Nanobody variants against a DUF982 domain-containing protein

The target is a DUF982 domain-containing protein from Phyllobacteriaceae.

Target sequence: MDRLQFFMPVRLVVGSDEIVTEIYSVDQALDFLQAWPVGRQGPVYRTTLKACTAAMIDQVTAEDARRSFMAFSRMTGLLSRDATIPPAPDPDAWTRPAAK

Starting nanobody, numbered sequentially along the chain rather than by an antibody scheme: EVQLVESGGGLVQPGGSLTLSCAASGFTFSDNFMAWYRQAPGKKRELVAGILSAGFSDYMDSVKGRFTISRDNAKNSVYLQMNSLRAEDTAVYYCAAVDAVTEEPNEYWGQGTLVTVSS

The predicted pose of the binder on its target:
């Protein structure tokens, strides 16, 4: 297996079309991140970008990068239908019930 | 059962410091993403800082240089050192974790700890 291949692809639901996109490698994850909107490049994006960049130069493993990209995908609401559990804090989730 | 328990919140004057702690249990701490979020009354919850198991970290712009996230895998804990606190840092701070080992990652949340920055 290529050094930069993911052990298991990351499956995303992207765009208003809800097209399933599969990310198979660190290279593909970086391509996806380069297209990410500038106004949404917060801490989870930045840590993921660092991890994927580090994997390109063998500072971490491709699996480390995949796990980071999975967390990014979960926190930004990009995972497939099977991951429809509410993502990380959504900008629209400003109000909590008093239960917390 | 996965649990995240925050502590360290309180009342502090502007320019002061606090250290928040989050003790995690019930999952493999070394294989996840951990983060601090905050939510002020009437505001949307926002991601303050995140740290990966590999040690990469980053921050929202308004806290860079003032806040430091760190983790101690041996103690299953993540910390947020908050320095030079300002009134706008007043919020409930939540610890969050994403278990990214599997194809179907789960997210977990603590109960929150209140930080009030006031004279």
């Amino acid at each position: 297996m290529d050094r930069l291949q993911f052990f298991m692809p990351v499956r995303l639901v992207v765009g208003s079309d809800e097209i399933v996109t599969e990310i198979y490698s660190v290279d593909q994850a970086l391509d996806f991140l380069q297209a990410w909107p500038v106004g949404r490049q917060g801490p989870v994006y930045r840590t993921t970008l660092k991890a994927c960049t580090a994997a390109m130069i063998d500072q971490v493993t491709a699996e480390d990068a995949r796990r980071s990209f999975m967390a990014f995908s979960r926190m930004t609401g990009l995972l497939s239908r099977d991951a429809t559990i509410p993502p990380a804090p959504d900008p629209d989730a400003w109000t909590r019930p008093a239960a917390k | 059962e996965v649990q995240l328990v925050e502590s360290g919140g309180g009342l502090v004057q502007p320019g002061g410091s606090l250290t928040l702690s989050c003790a995690a249990s019930g999952f493999t701490f070394s294989d996840n993403f951990m983060a601090w979020y905050r939510q002020a009354p009437g505001k949307k919850r926002e991601l303050v800082a995140g740290i990966l198991s590999a040690g990469f970290s980053d921050y929202m712009d308004s806290v860079k240089g003032r806040f430091t996230i760190s983790r101690d895998n041996a103690k299953n804990s993540v910390y947020l050192q908050m320095n030079s606190l300002r009134a706008e840092d007043t919020a409930v701070y939540y610890c969050a974790a994403v278990d990214a080992v599997t194809e179907e990652p789960n997210e977990y949340w603590g109960q929150g700890t209140l930080v009030t920055v006031s004279s």

All structures and effects on binding described here are computed estimates, presumably reasonable but not measured.

1. The binder bearing Y59->F is predicted to engage the target about as tightly as the starting design, which remains the running best. In the binder's CDR2, Y59 only grazes target P43. Phenylalanine keeps the ring, drops the hydroxyl and makes a backbone hydrogen bond to target R46. Such a bond needs no particular side chain, and here it brings no evident advantage.

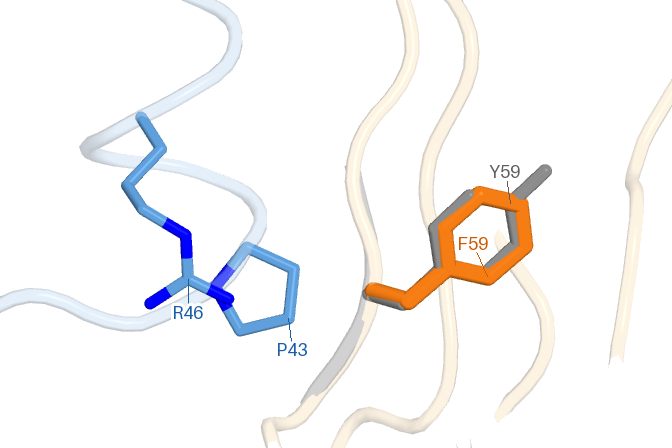
Binder Y59->F near target P43 and R46, with the old side chain in gray, the new one in orange and target residues in blue. The close-ups each come from a single predicted structure, whose polar contacts are dashed; the description keeps to bonds found in a majority of the models.

2. For variant Y59->E, predicted affinity is similar to that of the running best. Glutamate also exchanges the faint contact with target P43 for a backbone hydrogen bond to target R46. An acid near an arginine might suggest a salt bridge, but none appears, and the substitution is not kept.

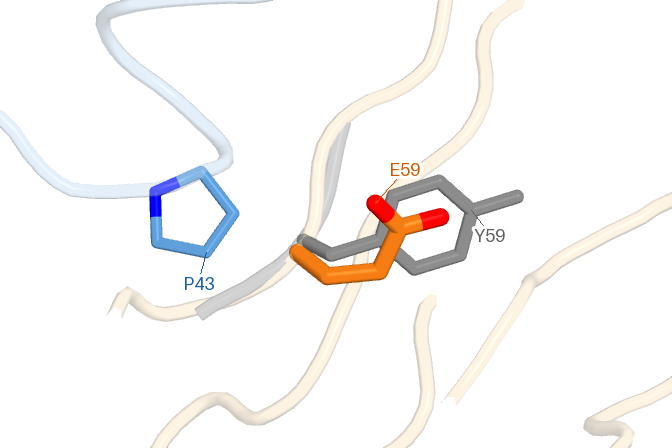
Binder Y59->E beside target P43.

3. Once E103->D is made, the modelled interaction is preserved at about the level of the running best. This CDR3 residue rests against target M8 both before and after. Shortening the side chain by a methylene while keeping its charge seems to matter little, so the binder retains E103.

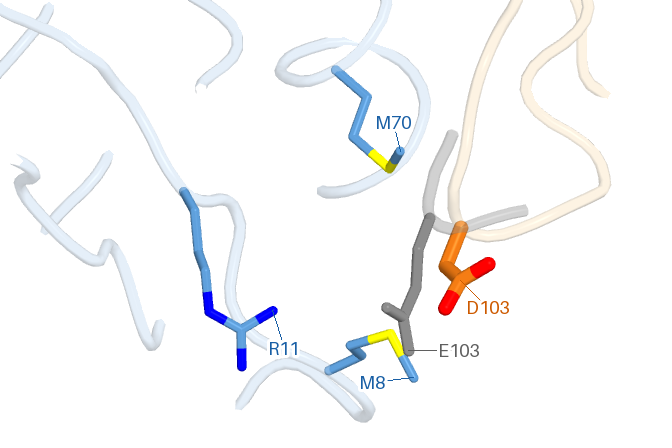
Binder E103->D with target M8, R11 and M70.

4. The binder bearing A100->S is expected to hold the target about as tightly as the running best does. In CDR3, A100 lies against target R67. Serine keeps that contact, touches target M70, and forms hydrogen bonds from its own backbone to target R66 and with the backbone of target R67. A small polar residue appears to fit, though its new bonds may only repay the cost of shedding water. Alanine stays.

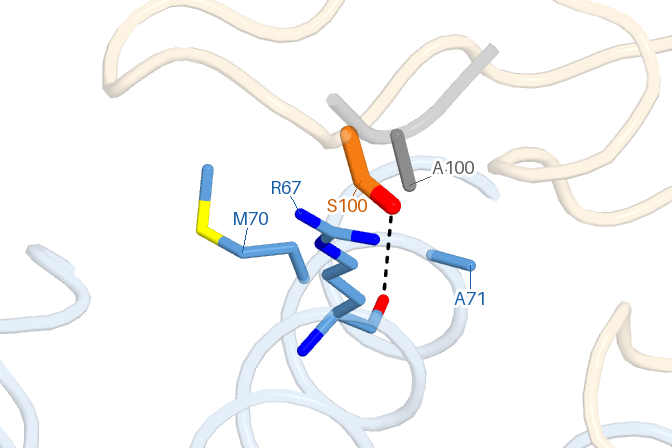
Binder A100->S with target R67, M70 and A71.

5. Variant D58->R has far lower predicted affinity than the running best and is set aside. The binder's D58, in CDR2, sits against target P43 and R46 and forms a salt bridge with target K50. With arginine, the binder cannot be placed reliably, so there are no new contacts to interpret. The likely cause is charge reversal, which removes the salt bridge and brings a long, positive side chain to an already positive patch.

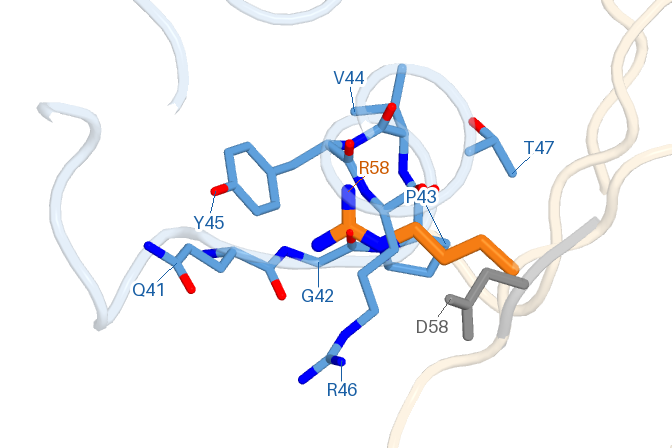
Binder D58->R, laid onto the earlier design's pose, beside the target stretch from Q41 to T47.

6. Once F33->I is made, the predicted interaction is undermined, and the running best stands. In the binder's CDR1, F33 contacts target V44, A71 and M75, a hydrophobic patch formed by helical residues. The isoleucine design yields no dependable arrangement of the complex. Isoleucine is also hydrophobic, but it is shorter and branches near the backbone, so it probably cannot cover the patch as the ring does.

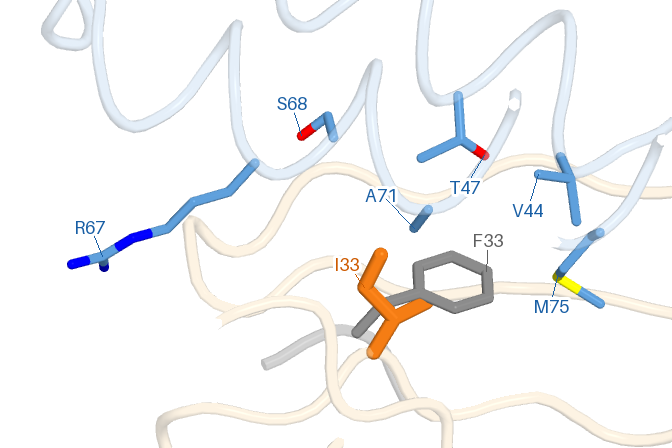
Binder F33->I among target V44, T47, R67, S68, A71 and M75.

7. The binder bearing F33->M is predicted to engage the target less tightly than the running best does. Its position on the target is again uncertain, leaving it unclear whether methionine reaches the ring's partners, target V44, A71 and M75. Since a flexible nonpolar chain also falls short, the breadth and rigidity of phenylalanine probably count alongside its hydrophobicity. The binder keeps F33.

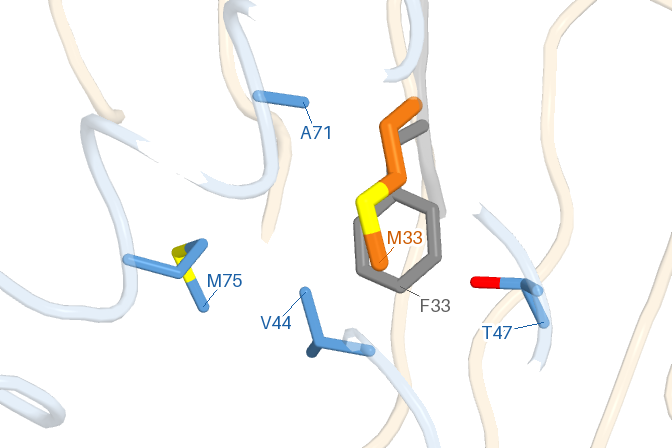
Binder F33->M with target V44, T47, A71 and M75.

8. For variant A54->T, computed affinity is close to that of the running best. The binder's A54, in CDR2, just brushes target V60, whereas threonine settles against both target V60 and D64. There seems to be room for the larger residue, but more contact does not automatically make a better design, and the substitution is not carried forward.

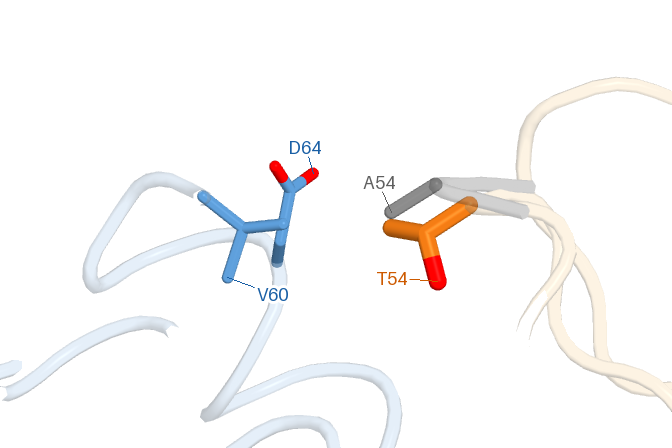
Binder A54->T beside target V60 and D64.

9. Once F56->I is made, the predicted interaction stays about as strong as in the running best. The binder's F56, in CDR2, lies across target K50, A51, A54 and V60, and isoleucine keeps all of these except target A54. The binder also shifts, bringing its Y37 and E107 against target W94. An aliphatic side chain appears adequate here, although the added contacts could be masking a small loss. Phenylalanine is retained.

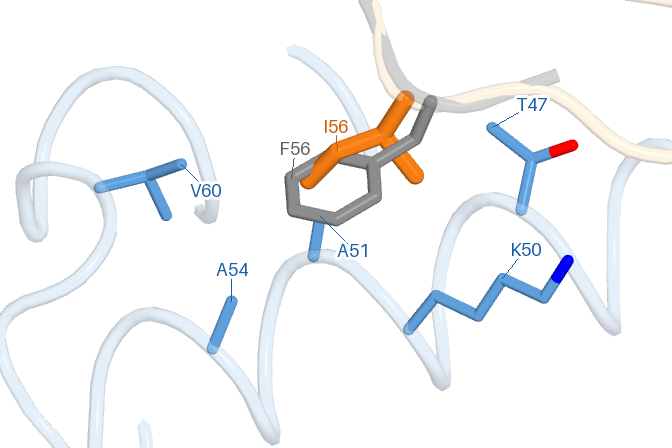
Binder F56->I with target T47, K50, A51, A54 and V60.

10. The binder bearing L52->V is predicted to engage the target more tightly than the running best does. At this CDR2 position, both leucine and valine contact target T47 and S68. Elsewhere, binder A54 comes to rest on target D64, while the salt bridge from binder D61 to target R46 is lost. The shorter side chain may let the loop sit more comfortably against the target's helices, though the contacts do not establish this. L52->V is carried forward in the new running best.

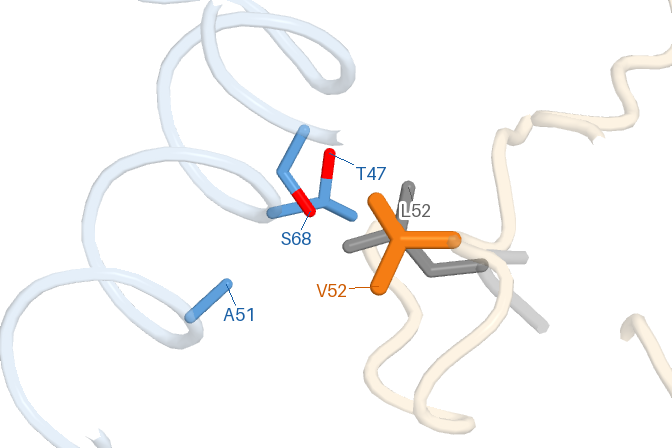
Binder L52->V with target T47, A51 and S68.

11. Variant F33->A has lower predicted affinity than the running best and is dropped. Where the ring spans target V44, A71 and M75, alanine scarcely reaches A71. Binder V52 also loses contact with target T47, and binder P105 with target R74, although binder E107 now meets R74. Removing the ring probably leaves a hollow, consistent with the shortfalls of isoleucine and methionine.

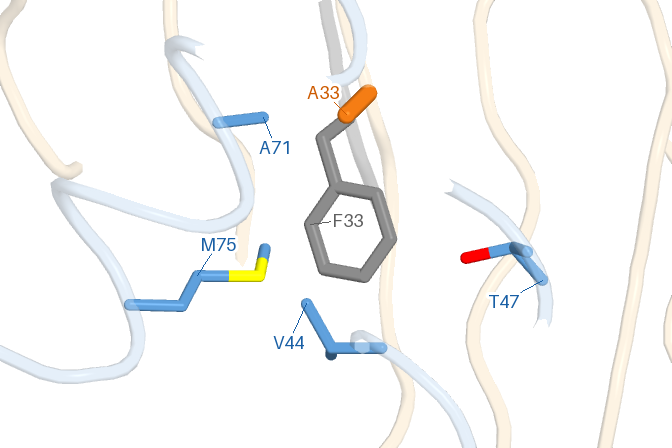
Binder F33->A with target V44, T47, A71 and M75.

12. Once T102->E is made, the modelled interaction is essentially preserved, and the running best is unchanged. Threonine and glutamate at this CDR3 position both make only glancing contact with target M70. The new charge finds no partner, which suggests that an acid must be well placed to benefit from the target's basic residues.

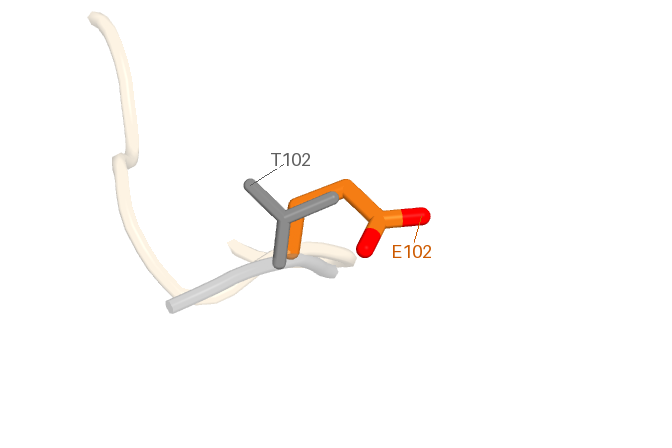
Binder T102->E, with no target residue close enough to be drawn.

13. The binder bearing F56->K is expected to engage the target far less tightly than the running best does. Phenylalanine covers target K50, A51, A54 and V60, while the lysine design has no trustworthy placement. Lysine would put a positive charge on a largely nonpolar patch next to target K50. Given that isoleucine is tolerated, the charge is a likelier problem than the missing ring. The binder keeps F56.

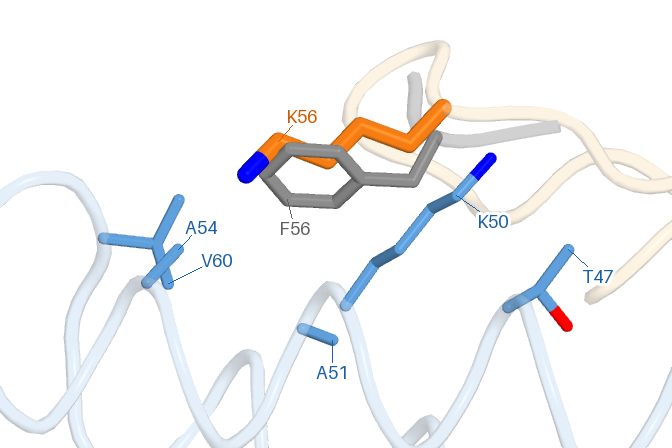
Binder F56->K, laid onto the earlier design's pose, with target T47, K50, A51, A54 and V60.

14. For variant Y59->I, predicted affinity is lower than that of the running best, so tyrosine stays. By now binder Y59 makes a backbone hydrogen bond to target R46, which isoleucine preserves. Binder A54 loses contact with target D64. Meanwhile, target T47 gains a contact with binder F33 and a backbone hydrogen bond from binder D58, and binder D61 recovers its salt bridge with target R46. These changes do not explain the decline.

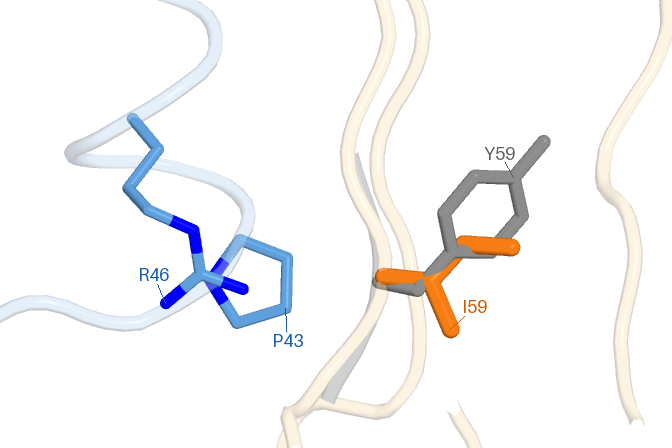
Binder Y59->I near target P43 and R46.

15. Once V98->W is made, the computed interaction is weakened. In CDR3, V98 contacts target A71, R74 and M75. Tryptophan keeps R74 and M75 but loses A71, and the binder moves. Its L47 meets target P91, and its D99 and T102 make backbone hydrogen bonds to target R74, but its P105 comes away from target M70, R74 and L79. The bulky indole may force a less favorable fit, and valine is retained.

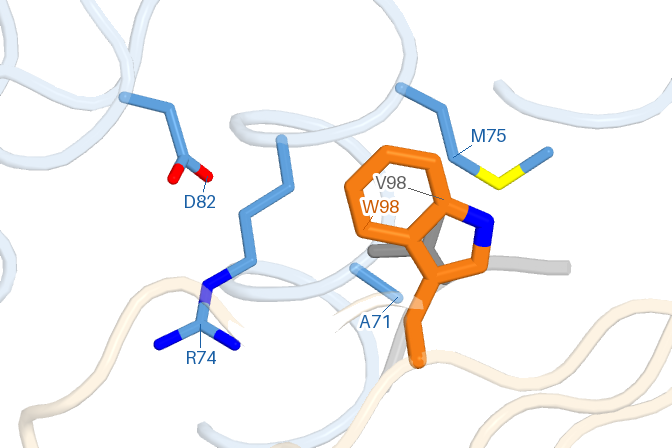
Binder V98->W with target A71, R74, M75 and D82.

16. The binder bearing S53->T is predicted to hold the target more tightly than the running best does. Either residue at this CDR2 position only skims target R67, but the binder settles differently with threonine. Its D99 and T102 gain backbone hydrogen bonds to target R74, and its V101 meets target R67. In exchange, binder D31 loses its salt bridge with target R67, binder F33 leaves target V44, and binder V98 leaves target A71. The added methyl probably acts indirectly, perhaps through loop shape. S53->T joins L52->V in the running best.

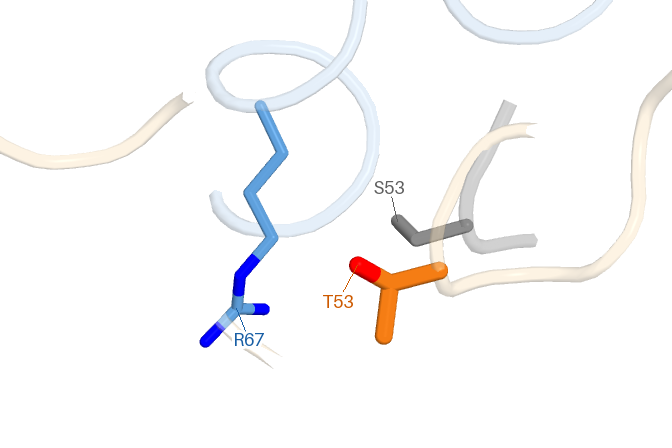
Binder S53->T beside target R67.

17. Variant Y59->F, now made alongside V52 and T53 in the binder, has higher predicted affinity than the running best and takes its place. The backbone hydrogen bond to target R46 persists. Binder D31 regains its salt bridge with target R67, binder F33 returns to target V44, and binder V52 adds a contact with target R67. How losing a hydroxyl produces these changes is unclear. The same substitution is neutral in the starting design, so its value appears to depend on the surrounding sequence.

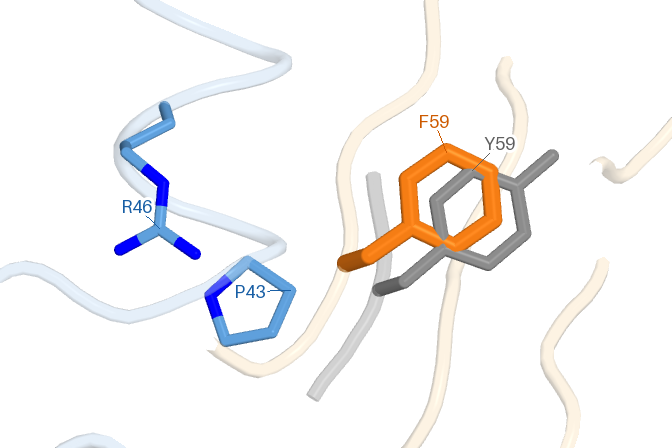
Binder Y59->F with target P43 and R46.

18. Once A100->Q is made, the predicted interaction is undermined, and the substitution is discarded. Glutamine lies against target R67 as alanine does, but binder V52 loses its contact with that arginine, and binder V101 loses a backbone hydrogen bond to target R66. Because serine is tolerated in the starting design, size seems a likelier difficulty than polarity.

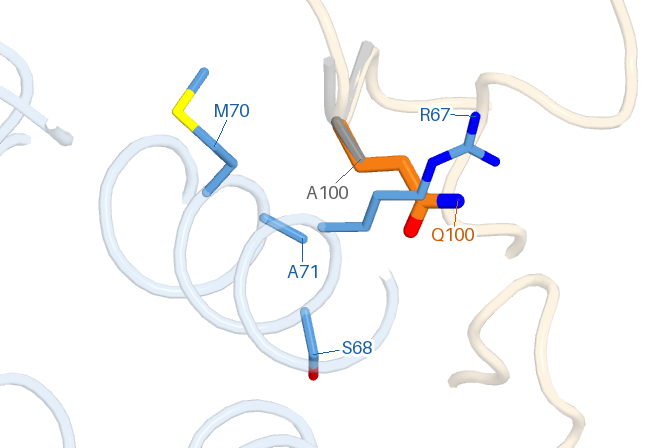
Binder A100->Q with target R67, S68, M70 and A71.

19. The binder bearing A100->W is predicted to engage the target far less tightly than the running best does. Alanine fits against target R67, whereas tryptophan leaves the complex without a reliable structure. The progression from serine through glutamine to tryptophan suggests a tight space against the target helix, where added bulk is increasingly costly. The binder keeps A100.

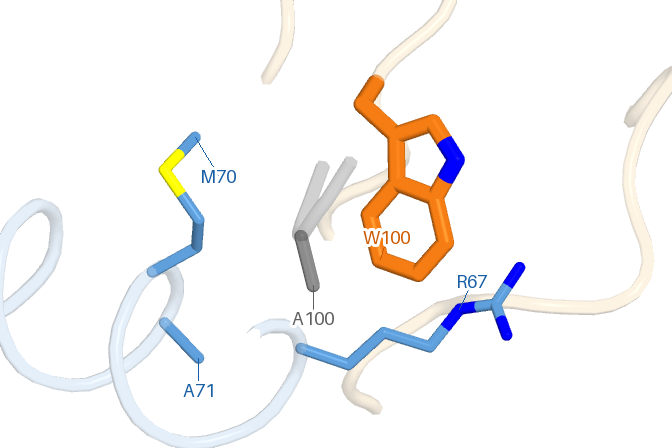
Binder A100->W, laid onto the earlier design's pose, with target R67, M70 and A71.

The best design of the series carries L52->V + S53->T + Y59->F, all in CDR2. It is predicted to bind far better than the starting design, and its interface is modelled with confidence.

Final sequence: EVQLVESGGGLVQPGGSLTLSCAASGFTFSDNFMAWYRQAPGKKRELVAGIVTAGFSDFMDSVKGRFTISRDNAKNSVYLQMNSLRAEDTAVYYCAAVDAVTEEPNEYWGQGTLVTVSS

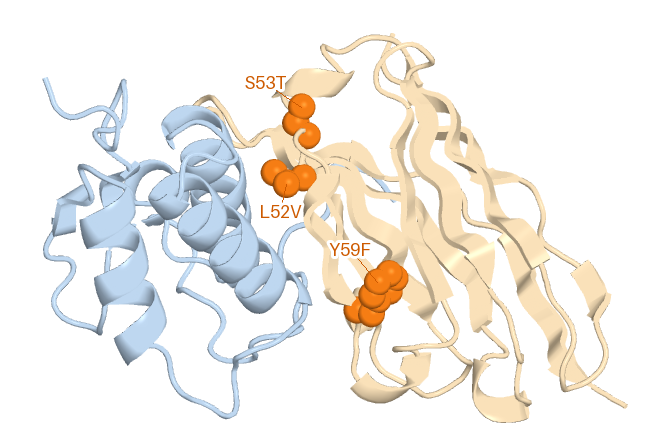
The whole final complex, with the target in pale blue, the binder in pale orange and the side chains that differ from the start as orange spheres.

Against this target, the predictions favor well-fitted hydrophobic side chains on the helical surface, with acids placed beside its basic residues. Binder position 33 prefers phenylalanine, which covers target V44, T47, A71 and M75. Binder position 56 calls for a nonpolar residue, phenylalanine or isoleucine, against target K50, A51 and V60. Aspartate suits binder position 58, where it pairs with target R46 and K50 in the final model. Further salt bridges link binder D31, D61 and E103 to target R67, R46 and R11, respectively, although no design isolates their contributions.

In the binder's CDR2, the favored combination is compact valine at 52 and threonine at 53, with phenylalanine at 59 helping once those are present. In its CDR3, the predictions favor valine over tryptophan at 98 and a small residue such as alanine or serine at 100. The backbone of that loop hydrogen-bonds to target R66 and R74 in the final model, while binder Y37, V98, E107 and W109 gather around target W94.

The changes most worth avoiding in the binder are a positive charge at 56 or 58 and tryptophan at 100. Smaller but clear predicted losses come from replacing the ring at 33, or from isoleucine at 59, tryptophan at 98 or glutamine at 100.